Substitutions in an antibody Fv directed at a multi-ubiquitin domain-containing protein

The target is a multi-ubiquitin domain-containing protein from unclassified Nocardioides.

Target sequence: MTATATEKHTDDNDNNGNKGHPTKTFTLIINTRKTDWNKEQISYEDLVQIRFPGKVLDETEEVTIAYTRGPKENREGSLTAGRSVYVKNQMTFDVYLTIRS

Starting Fv, with VH and VL each numbered sequentially: VH: EVQLQESGPSLVKPSQTLSLTCSVTGDSIISTEWSWIRKFPGNKLEYMGYIEYNGSTYYHPSLKSRISITRDTSKNQYYLQLNSVTTEDTATYYCARSGFEYWGQGTSVTVSS VL: DIVLTQSPATLSVTPGDSVSLSCRASQSTDPLLHWYQQKSHESPRLLIKYADELASGIPSRFSGSGSGTDFTLSINSVETEDFGMYFCQQHDSGTYTFGGGTKLEIK

Backbone model:
Amino acid sequence: MTATATEKHTDDNDNNGNKGHPTKTFTLIINTRKTDWNKEQISYEDLVQIRFPGKVLDETEEVTIAYTRGPKENREGSLTAGRSVYVKNQMTFDVYLTIRS
Amino acid sequence: EVQLQESGPSLVKPSQTLSLTCSVTGDSIISTEWSWIRKFPGNKLEYMGYIEYNGSTYYHPSLKSRISITRDTSKNQYYLQLNSVTTEDTATYYCARSGFEYWGQGTSVTVSS
Amino acid sequence: DIVLTQSPATLSVTPGDSVSLSCRASQSTDPLLHWYQQKSHESPRLLIKYADELASGIPSRFSGSGSGTDFTLSINSVETEDFGMYFCQQHDSGTYTFGGGTKLEIK
């Protein structure tokens, strides 16, 4: 009696809810630049600090974040303050600062 | 809608400084990264540099000794200065927003005596 | 530095033909490879971003494919408005470079 069938699914390129697996480094694309990320999620606050290091938003300022190429939990959409999204390799973020009139 | 428009002289003499303005409407120039690109005769494109949300700049190494990119946030404008120009700087100059979905119309600059 | 080599330099076709334009990178730029069209007297127009994502407002006859170092822009059934220059561009490793371009012209 020899080898049994092996599960075809691989988790190497999909960190979608897979707690307890070896920690992966994701490559995220933030405003056309690659950024290494080693967590399963990224927050609005994380992205603001990555794009605008050291920035503290005042009342005239708002950051708009749009994402695409996300995992099945959040394939695309907008990310707002206090929220986070799951990440995937080559997930793409557009992070813009807007000045209120 | 975001719009960009280049302005400046169409003719500059060798050894002088080329000065161009990019006027932006529909977005603030502190929102992201804003770039200068040029196209030479013969259709070769060259990325020149950018200015960031906080005023920091990046310059292509081949231009670093001669280029300056600045801004005036109160006018929502950013500027290109290219010093000590030669005929090899004859090109169409474009301003563009990060992501390169929005470009100005371009301004043709001839460097000639 | 990443060098982008586009081929052919000129491609002569009849409207209605389907064509493929090649861009080869000297090292991997995946997925940070983008395609632009530039017609005479116009600014560049973004067609494809991240190798295969159609930019907003671009007709579906345009498509991008490829990965690693080899990338292709395809135009299914060329229309008369499609003649002009096509450039690939990368901005991996903090550098921004353009390919030398392919001229698409009427046969």

All structures and effects on binding described here are computed predictions, not laboratory measurements.

1. The first variant is VH Tyr53→Ile + VH Arg97→Tyr. In the starting design, which serves as the parent, Tyr53 rests against target Phe52 and Pro53, while Arg97 grazes target Tyr96. The predicted verdict is a severely impaired binder. No reliable bound arrangement emerges, so the new contacts are unknown. Losing the ring at VH 53 may matter, but the two substitutions cannot be judged separately.

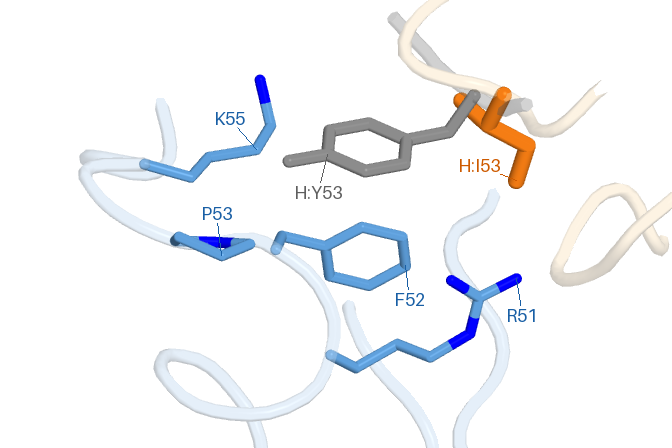
VH Tyr53→Ile beside target Arg51, Phe52, Pro53 and Lys55, with the old side chain gray, the new one orange and target residues blue. Dashes in these pictures mark polar contacts in a single prediction; the text follows the consensus of the predictions, so the two can differ.

2. VH Ser28→Pro replaces a CDR-H1 serine that only brushes target Ile99. The substitution can be called neutral for predicted binding, and the parent stays. Proline sits more fully against Ile99, but this small nonpolar contact apparently adds little.

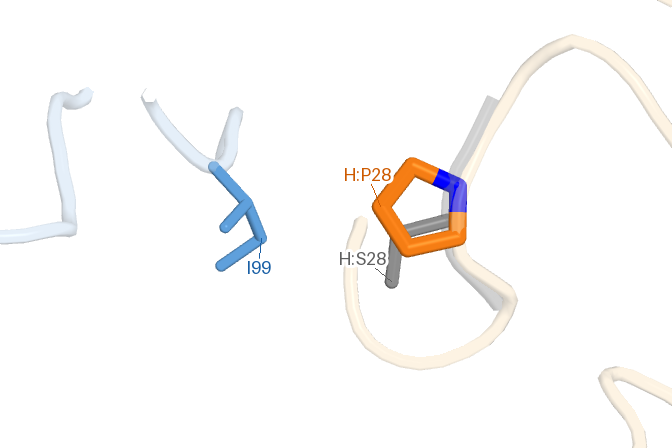
VH Ser28→Pro beside target Ile99.

3. VH Tyr53→Trp enlarges the CDR-H2 ring that lies on target Phe52 and Pro53. With tryptophan in place, predicted binding is stronger, and this variant becomes the parent. The indole keeps both contacts and also reaches target Lys55. Its broader face probably covers more of the patch formed by the two rings and the lysine's hydrocarbon stem.

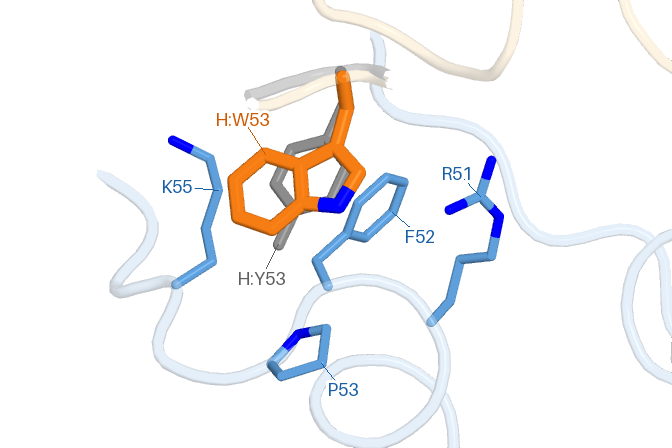
VH Tyr53→Trp with target Arg51, Phe52, Pro53 and Lys55.

4. VH Glu52→Arg + VL Tyr50→Phe alters both chains. The glutamate forms a salt bridge with target Arg51, and the tyrosine lies against target Ile29 and Thr92. Computed affinity turns out lower. VL Phe50 keeps those contacts, adds target Thr32 and makes a backbone hydrogen bond to target Arg69. VH Arg52, however, loses the bridge and brings positive charge near target Arg33, while VH Glu33 switches from Arg33 to Arg51. Charge reversal is the likelier cause, although it is not tested alone.

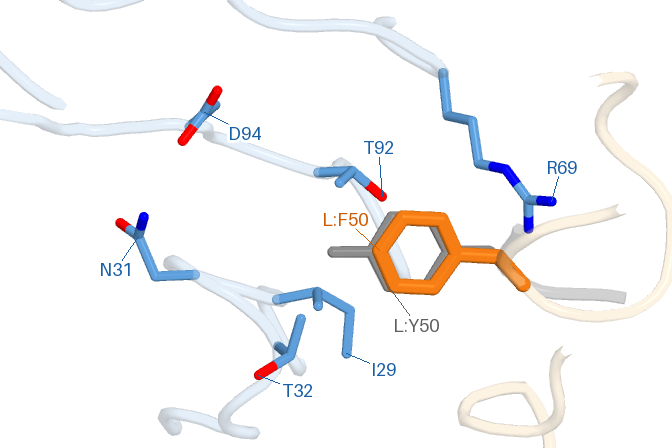
VL Tyr50→Phe among target Ile29, Thr32, Arg69 and Thr92.

5. VH Trp53→Glu puts an acid where the indole meets target Phe52, Pro53 and Lys55. Should it be adopted, the target is expected to be held far more weakly. The complex cannot be modelled with confidence. A carboxylate might seem a match for the lysine, but the result suggests that this site needs a broad aromatic surface more than an opposite charge.

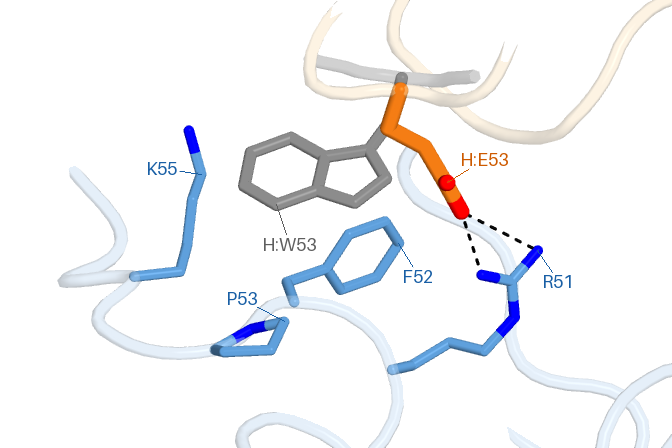
VH Trp53→Glu with target Arg51, Phe52, Pro53 and Lys55.

6. VH Arg97→Met removes the charge from a CDR-H3 residue that, in the present parent, leans on target Tyr96. The predicted verdict is an equivalent binder, and arginine stays. Methionine makes no lasting contact with the target, which suggests that the arginine's contact contributes little.

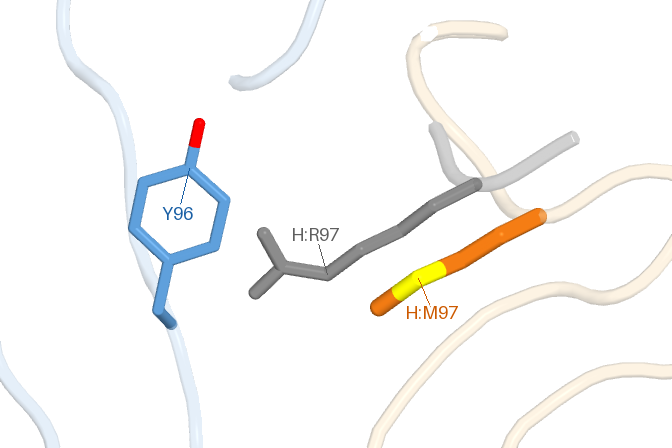
VH Arg97→Met near target Tyr96.

7. VH Asp27→Tyr changes a CDR-H1 residue that just reaches target Leu97. This counts as neutral for predicted binding and is not kept. Tyrosine hydrogen-bonds to the Leu97 backbone, but VH Tyr50 loses its hydrogen bond to target Arg33, and VH Arg97 leaves target Tyr96. The gain and the losses may cancel.

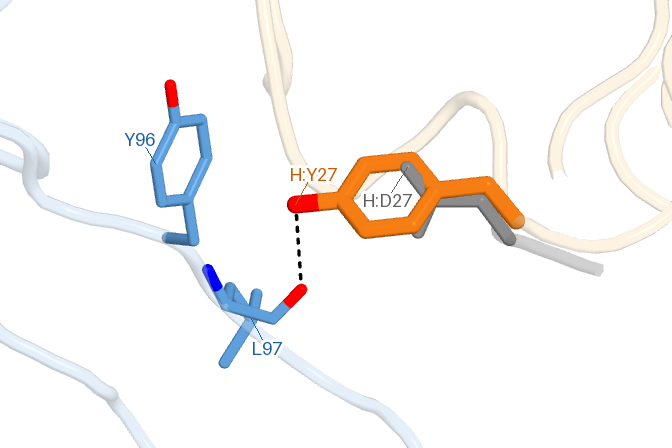
VH Asp27→Tyr near target Tyr96 and Leu97.

8. VH Ser31→Met lengthens a CDR-H1 residue that nestles against target Leu97 and shares a backbone-to-backbone hydrogen bond with it. With methionine in place, modelled binding is weaker than the parent's. The side chain touches target Tyr96 and Leu97, but the backbone bond disappears. Elsewhere, VL Tyr96 replaces VH Tyr50 in bonding to target Arg33, and VL Asp52 pairs with target Arg69. A small residue probably lets the loop approach the target strand closely enough for the backbones to bond.

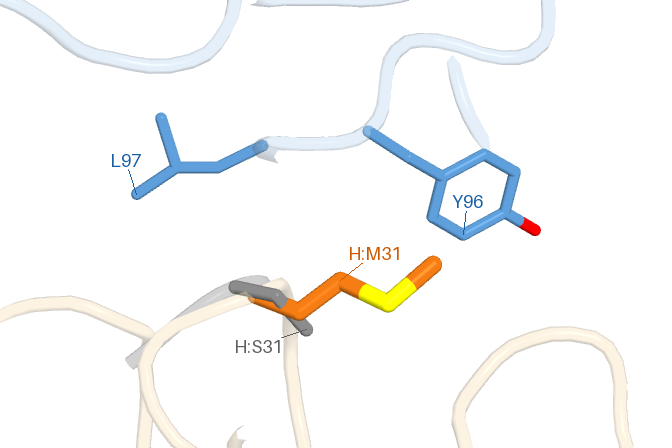
VH Ser31→Met beside target Tyr96 and Leu97.

9. VL Asp30→Ser removes a CDR-L1 acid that makes a backbone hydrogen bond to target Lys34. Predicted affinity turns out essentially unchanged, so aspartate remains. Serine only skims target Lys34 and Gln90, while VL Asp52 gains a salt bridge to target Arg69, which may offset the lost bond.

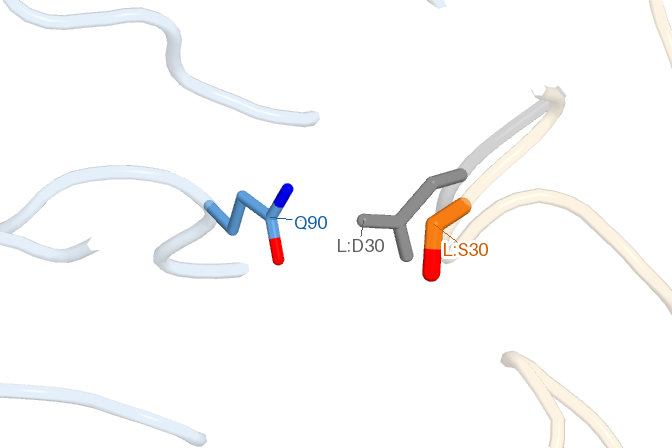
VL Asp30→Ser near target Gln90.

10. VH Gly99→Ser adds a side chain where CDR-H3 lightly touches target Tyr96. Should it be adopted, the target is expected to be held about equally tightly, and the parent stands. Serine finds no consistent partner on the target, so it seems to be tolerated without contributing.

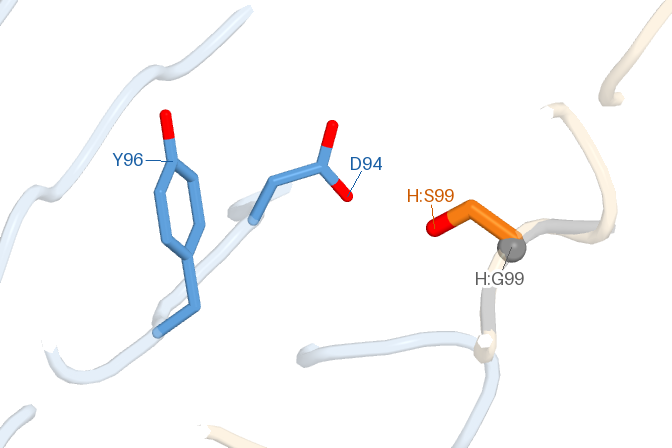
VH Gly99→Ser near target Asp94 and Tyr96.

11. VH Glu52→Tyr exchanges the acid paired with target Arg51 for a neutral ring. The computed verdict is an impaired binder. Tyrosine hardly engages Arg51, and VH Glu33 again abandons target Arg33 to take its place. VH Trp53 gains a hydrogen bond to the Arg51 backbone, but VH Ile30 loses contact with target Ile99. The likely lesson is that the two target arginines are best served by two acids.

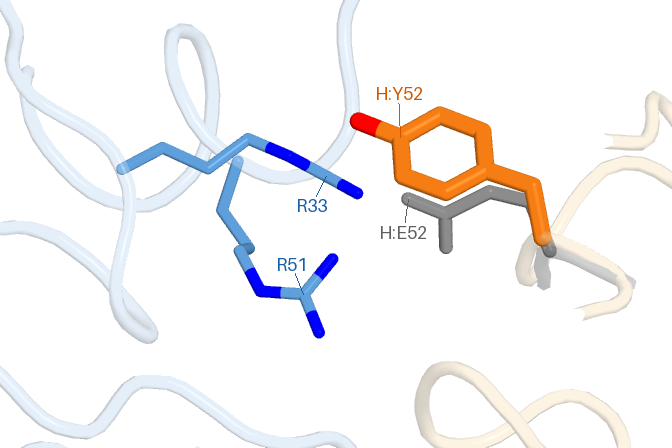
VH Glu52→Tyr with target Arg33 and Arg51.

12. VH Thr32→Ile replaces a CDR-H1 residue that hydrogen-bonds to target Arg51 and rests on target Tyr96. This one is a loser for predicted binding. Isoleucine preserves the tyrosine contact but has no hydroxyl for the arginine. VH Glu33 picks up a bridge to Arg51, and VL His91 slips away from target Arg33. A small polar side chain appears to suit this charged neighbourhood better.

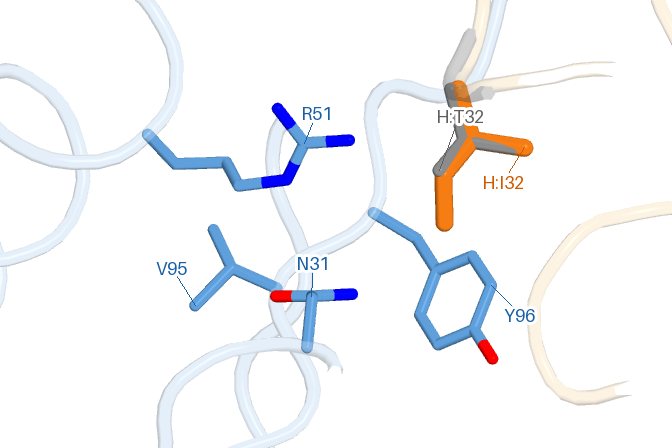
VH Thr32→Ile among target Asn31, Arg51, Val95 and Tyr96.

13. VL Tyr96→Phe removes the hydroxyl from a CDR-L3 residue that hydrogen-bonds to target Thr32. With phenylalanine in place, predicted binding is weaker than the parent's. The ring has no stable target contact, and VL His91 loses its contact with target Arg33. New salt bridges form elsewhere, to target Arg33, Arg51 and Arg69, without rescuing the variant. The hydroxyl is probably what ties this position to the target.

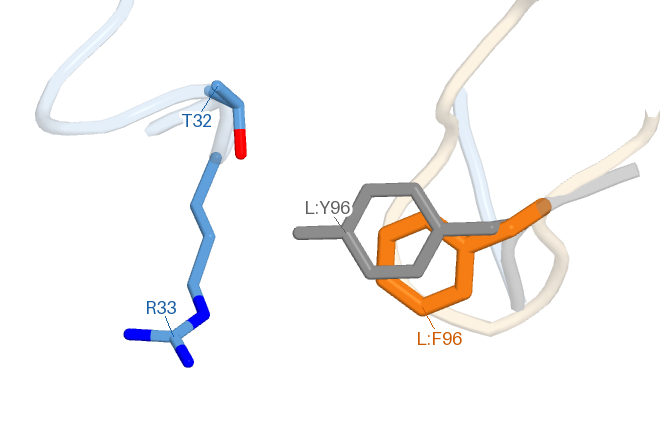
VL Tyr96→Phe beside target Thr32 and Arg33.

14. VH Glu52→Asp + VL Pro31→Ile shortens the acid facing target Arg51 and replaces a CDR-L1 proline lying against target Ile29, Arg69 and Gln90. Computed affinity turns out higher, and both substitutions pass into the parent. Each new residue keeps its predecessor's partners. VL Asp30 trades its backbone bond to target Lys34 for a salt bridge, and VL Asp52 pairs with target Arg69, while VH Arg97 and VL Leu32 lose touch with target Tyr96 and Thr32, respectively. Isoleucine may fit its patch better, or aspartate may hold its bridge with less flexibility, but neither can be credited alone.

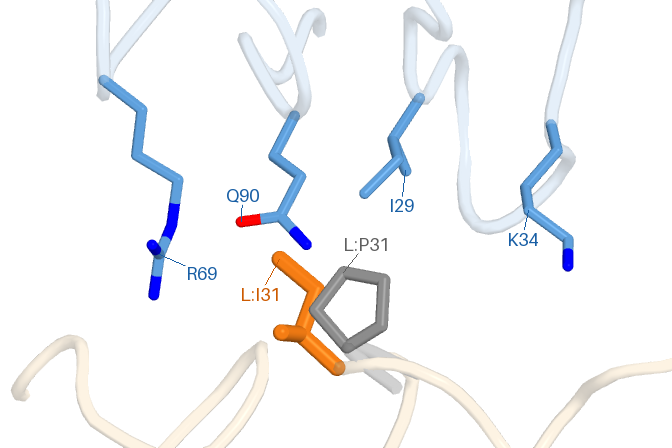
VL Pro31→Ile among target Ile29, Lys34, Arg69 and Gln90.

15. VH Thr32→Trp + VL Leu32→Trp introduces two large rings. The threonine bonds to target Arg51 and touches target Tyr96, and the leucine lies on target Ile29 and Lys34. Should the pair be adopted, the target is expected to be held more weakly. VH Trp32 adds target Asn31 and Asp94, VL Trp32 adds target Thr27, and VH Trp53 bonds to the Arg51 backbone. Yet the threonine's hydrogen bond is gone, as are the VH Ser31 backbone bond to target Leu97 and the VL Asp30 bridge to Lys34. The added bulk probably displaces well-placed polar contacts.

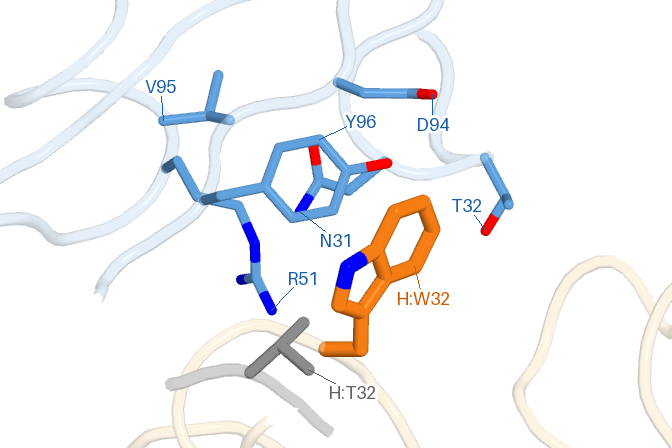
VH Thr32→Trp among target Asn31, Arg51, Asp94 and Tyr96.

16. VH Ser98→Arg + VL Asp52→Phe changes a CDR-H3 serine that grazes target Tyr96 and the CDR-L2 acid paired with target Arg69. The combination is a heavy loser for predicted binding. Arginine contacts target Asn31 and Tyr96, hydrogen-bonding to the latter, whereas phenylalanine scarcely meets Arg69. VL His91 also leaves target Arg33. The lost salt bridge may be costly, as may extra positive charge near an arginine-rich surface, but their shares are unknown.

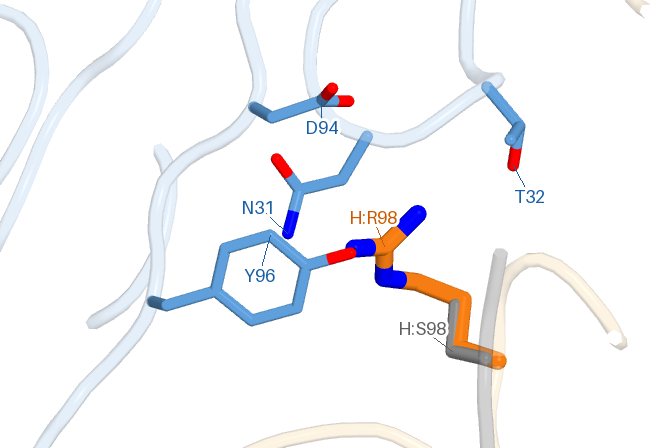
VH Ser98→Arg among target Asn31, Thr32, Asp94 and Tyr96.

17. VL His91→Leu replaces a CDR-L3 histidine that hydrogen-bonds to the backbone and side chain of target Thr32 and leans on target Arg33. With leucine in place, predicted binding is stronger, and the variant becomes the parent. Leucine simply sits against Thr32, and VH Ser28 loses contact with target Ile99. The contacts do not explain the gain. Possibly the histidine's bonds fail to repay the cost of stripping water from its polar ring.

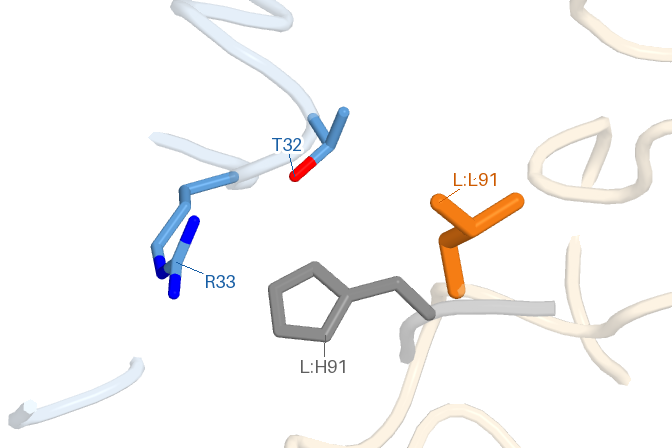
VL His91→Leu beside target Thr32 and Arg33.

18. VH Asn54→Asp adds negative charge at a CDR-H2 position with no persistent target contact. Predicted affinity turns out about the same, and asparagine stays. Aspartate likewise finds no partner. VL Leu32 regains target Thr32, while VH Ile30 and VL Asp30 lose target Ile99 and Gln90, respectively. An acid seems to offer little without a basic residue within reach.

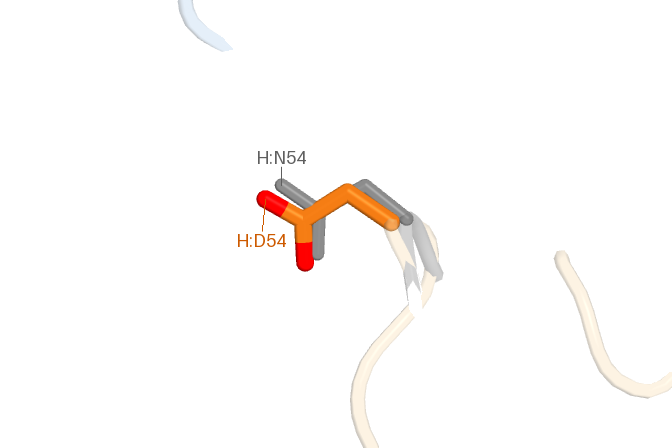
VH Asn54→Asp, with no target residue close enough to be drawn.

The best design overall is variant 17, which carries VH Glu52→Asp + VH Tyr53→Trp + VL Pro31→Ile + VL His91→Leu. It is predicted to bind far better than the starting Fv, and its interface is modelled with confidence.

Final sequence: VH: EVQLQESGPSLVKPSQTLSLTCSVTGDSIISTEWSWIRKFPGNKLEYMGYIDWNGSTYYHPSLKSRISITRDTSKNQYYLQLNSVTTEDTATYYCARSGFEYWGQGTSVTVSS VL: DIVLTQSPATLSVTPGDSVSLSCRASQSTDILLHWYQQKSHESPRLLIKYADELASGIPSRFSGSGSGTDFTLSINSVETEDFGMYFCQQLDSGTYTFGGGTKLEIK

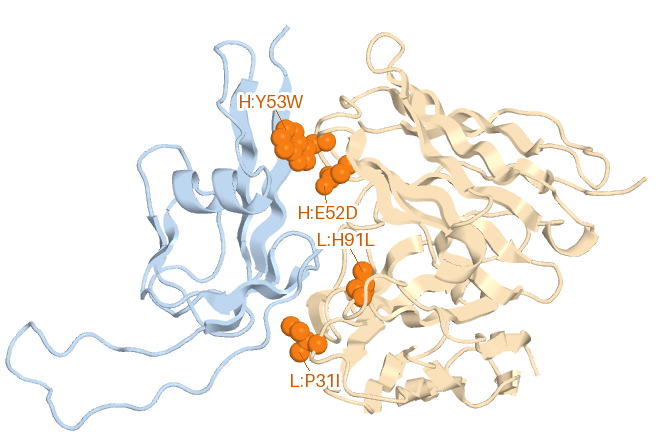
The whole final complex, with the target pale blue, the binder pale orange and the side chains that differ from the start as orange spheres.

The predictions favor acids placed directly opposite the target's basic residues: VH Glu33 at target Arg33, VH Asp52 at target Arg51, VL Asp52 at target Arg69 and VL Asp92 at target Lys34. They also favor a large aromatic at VH 53, against target Phe52 and Lys55, and leucine at VL 91, against target Thr32. Further nonpolar contact comes from VL Ile31, Leu32 and Tyr50 around target Ile29, and from VH Ile30 on target Leu97 and Ile99, although none of these is tested alone.

Small polar residues are preferred at VH 31, whose backbone pairs with target Leu97, and at VH 32. VL 96 does better with its tyrosine hydroxyl, which bonds to target Thr32 and joins VH Tyr50 at target Arg33. The single substitutions tried at VH 27, 28, 54, 97 and 99 and at VL 30 make little difference. The predictions argue against removing the acid at VH 52 or the ring at VH 53, and against enlarging VH 31 or 32. On the evidence of one paired variant, they also discourage combining arginine at VH 98 with loss of the acid at VL 52.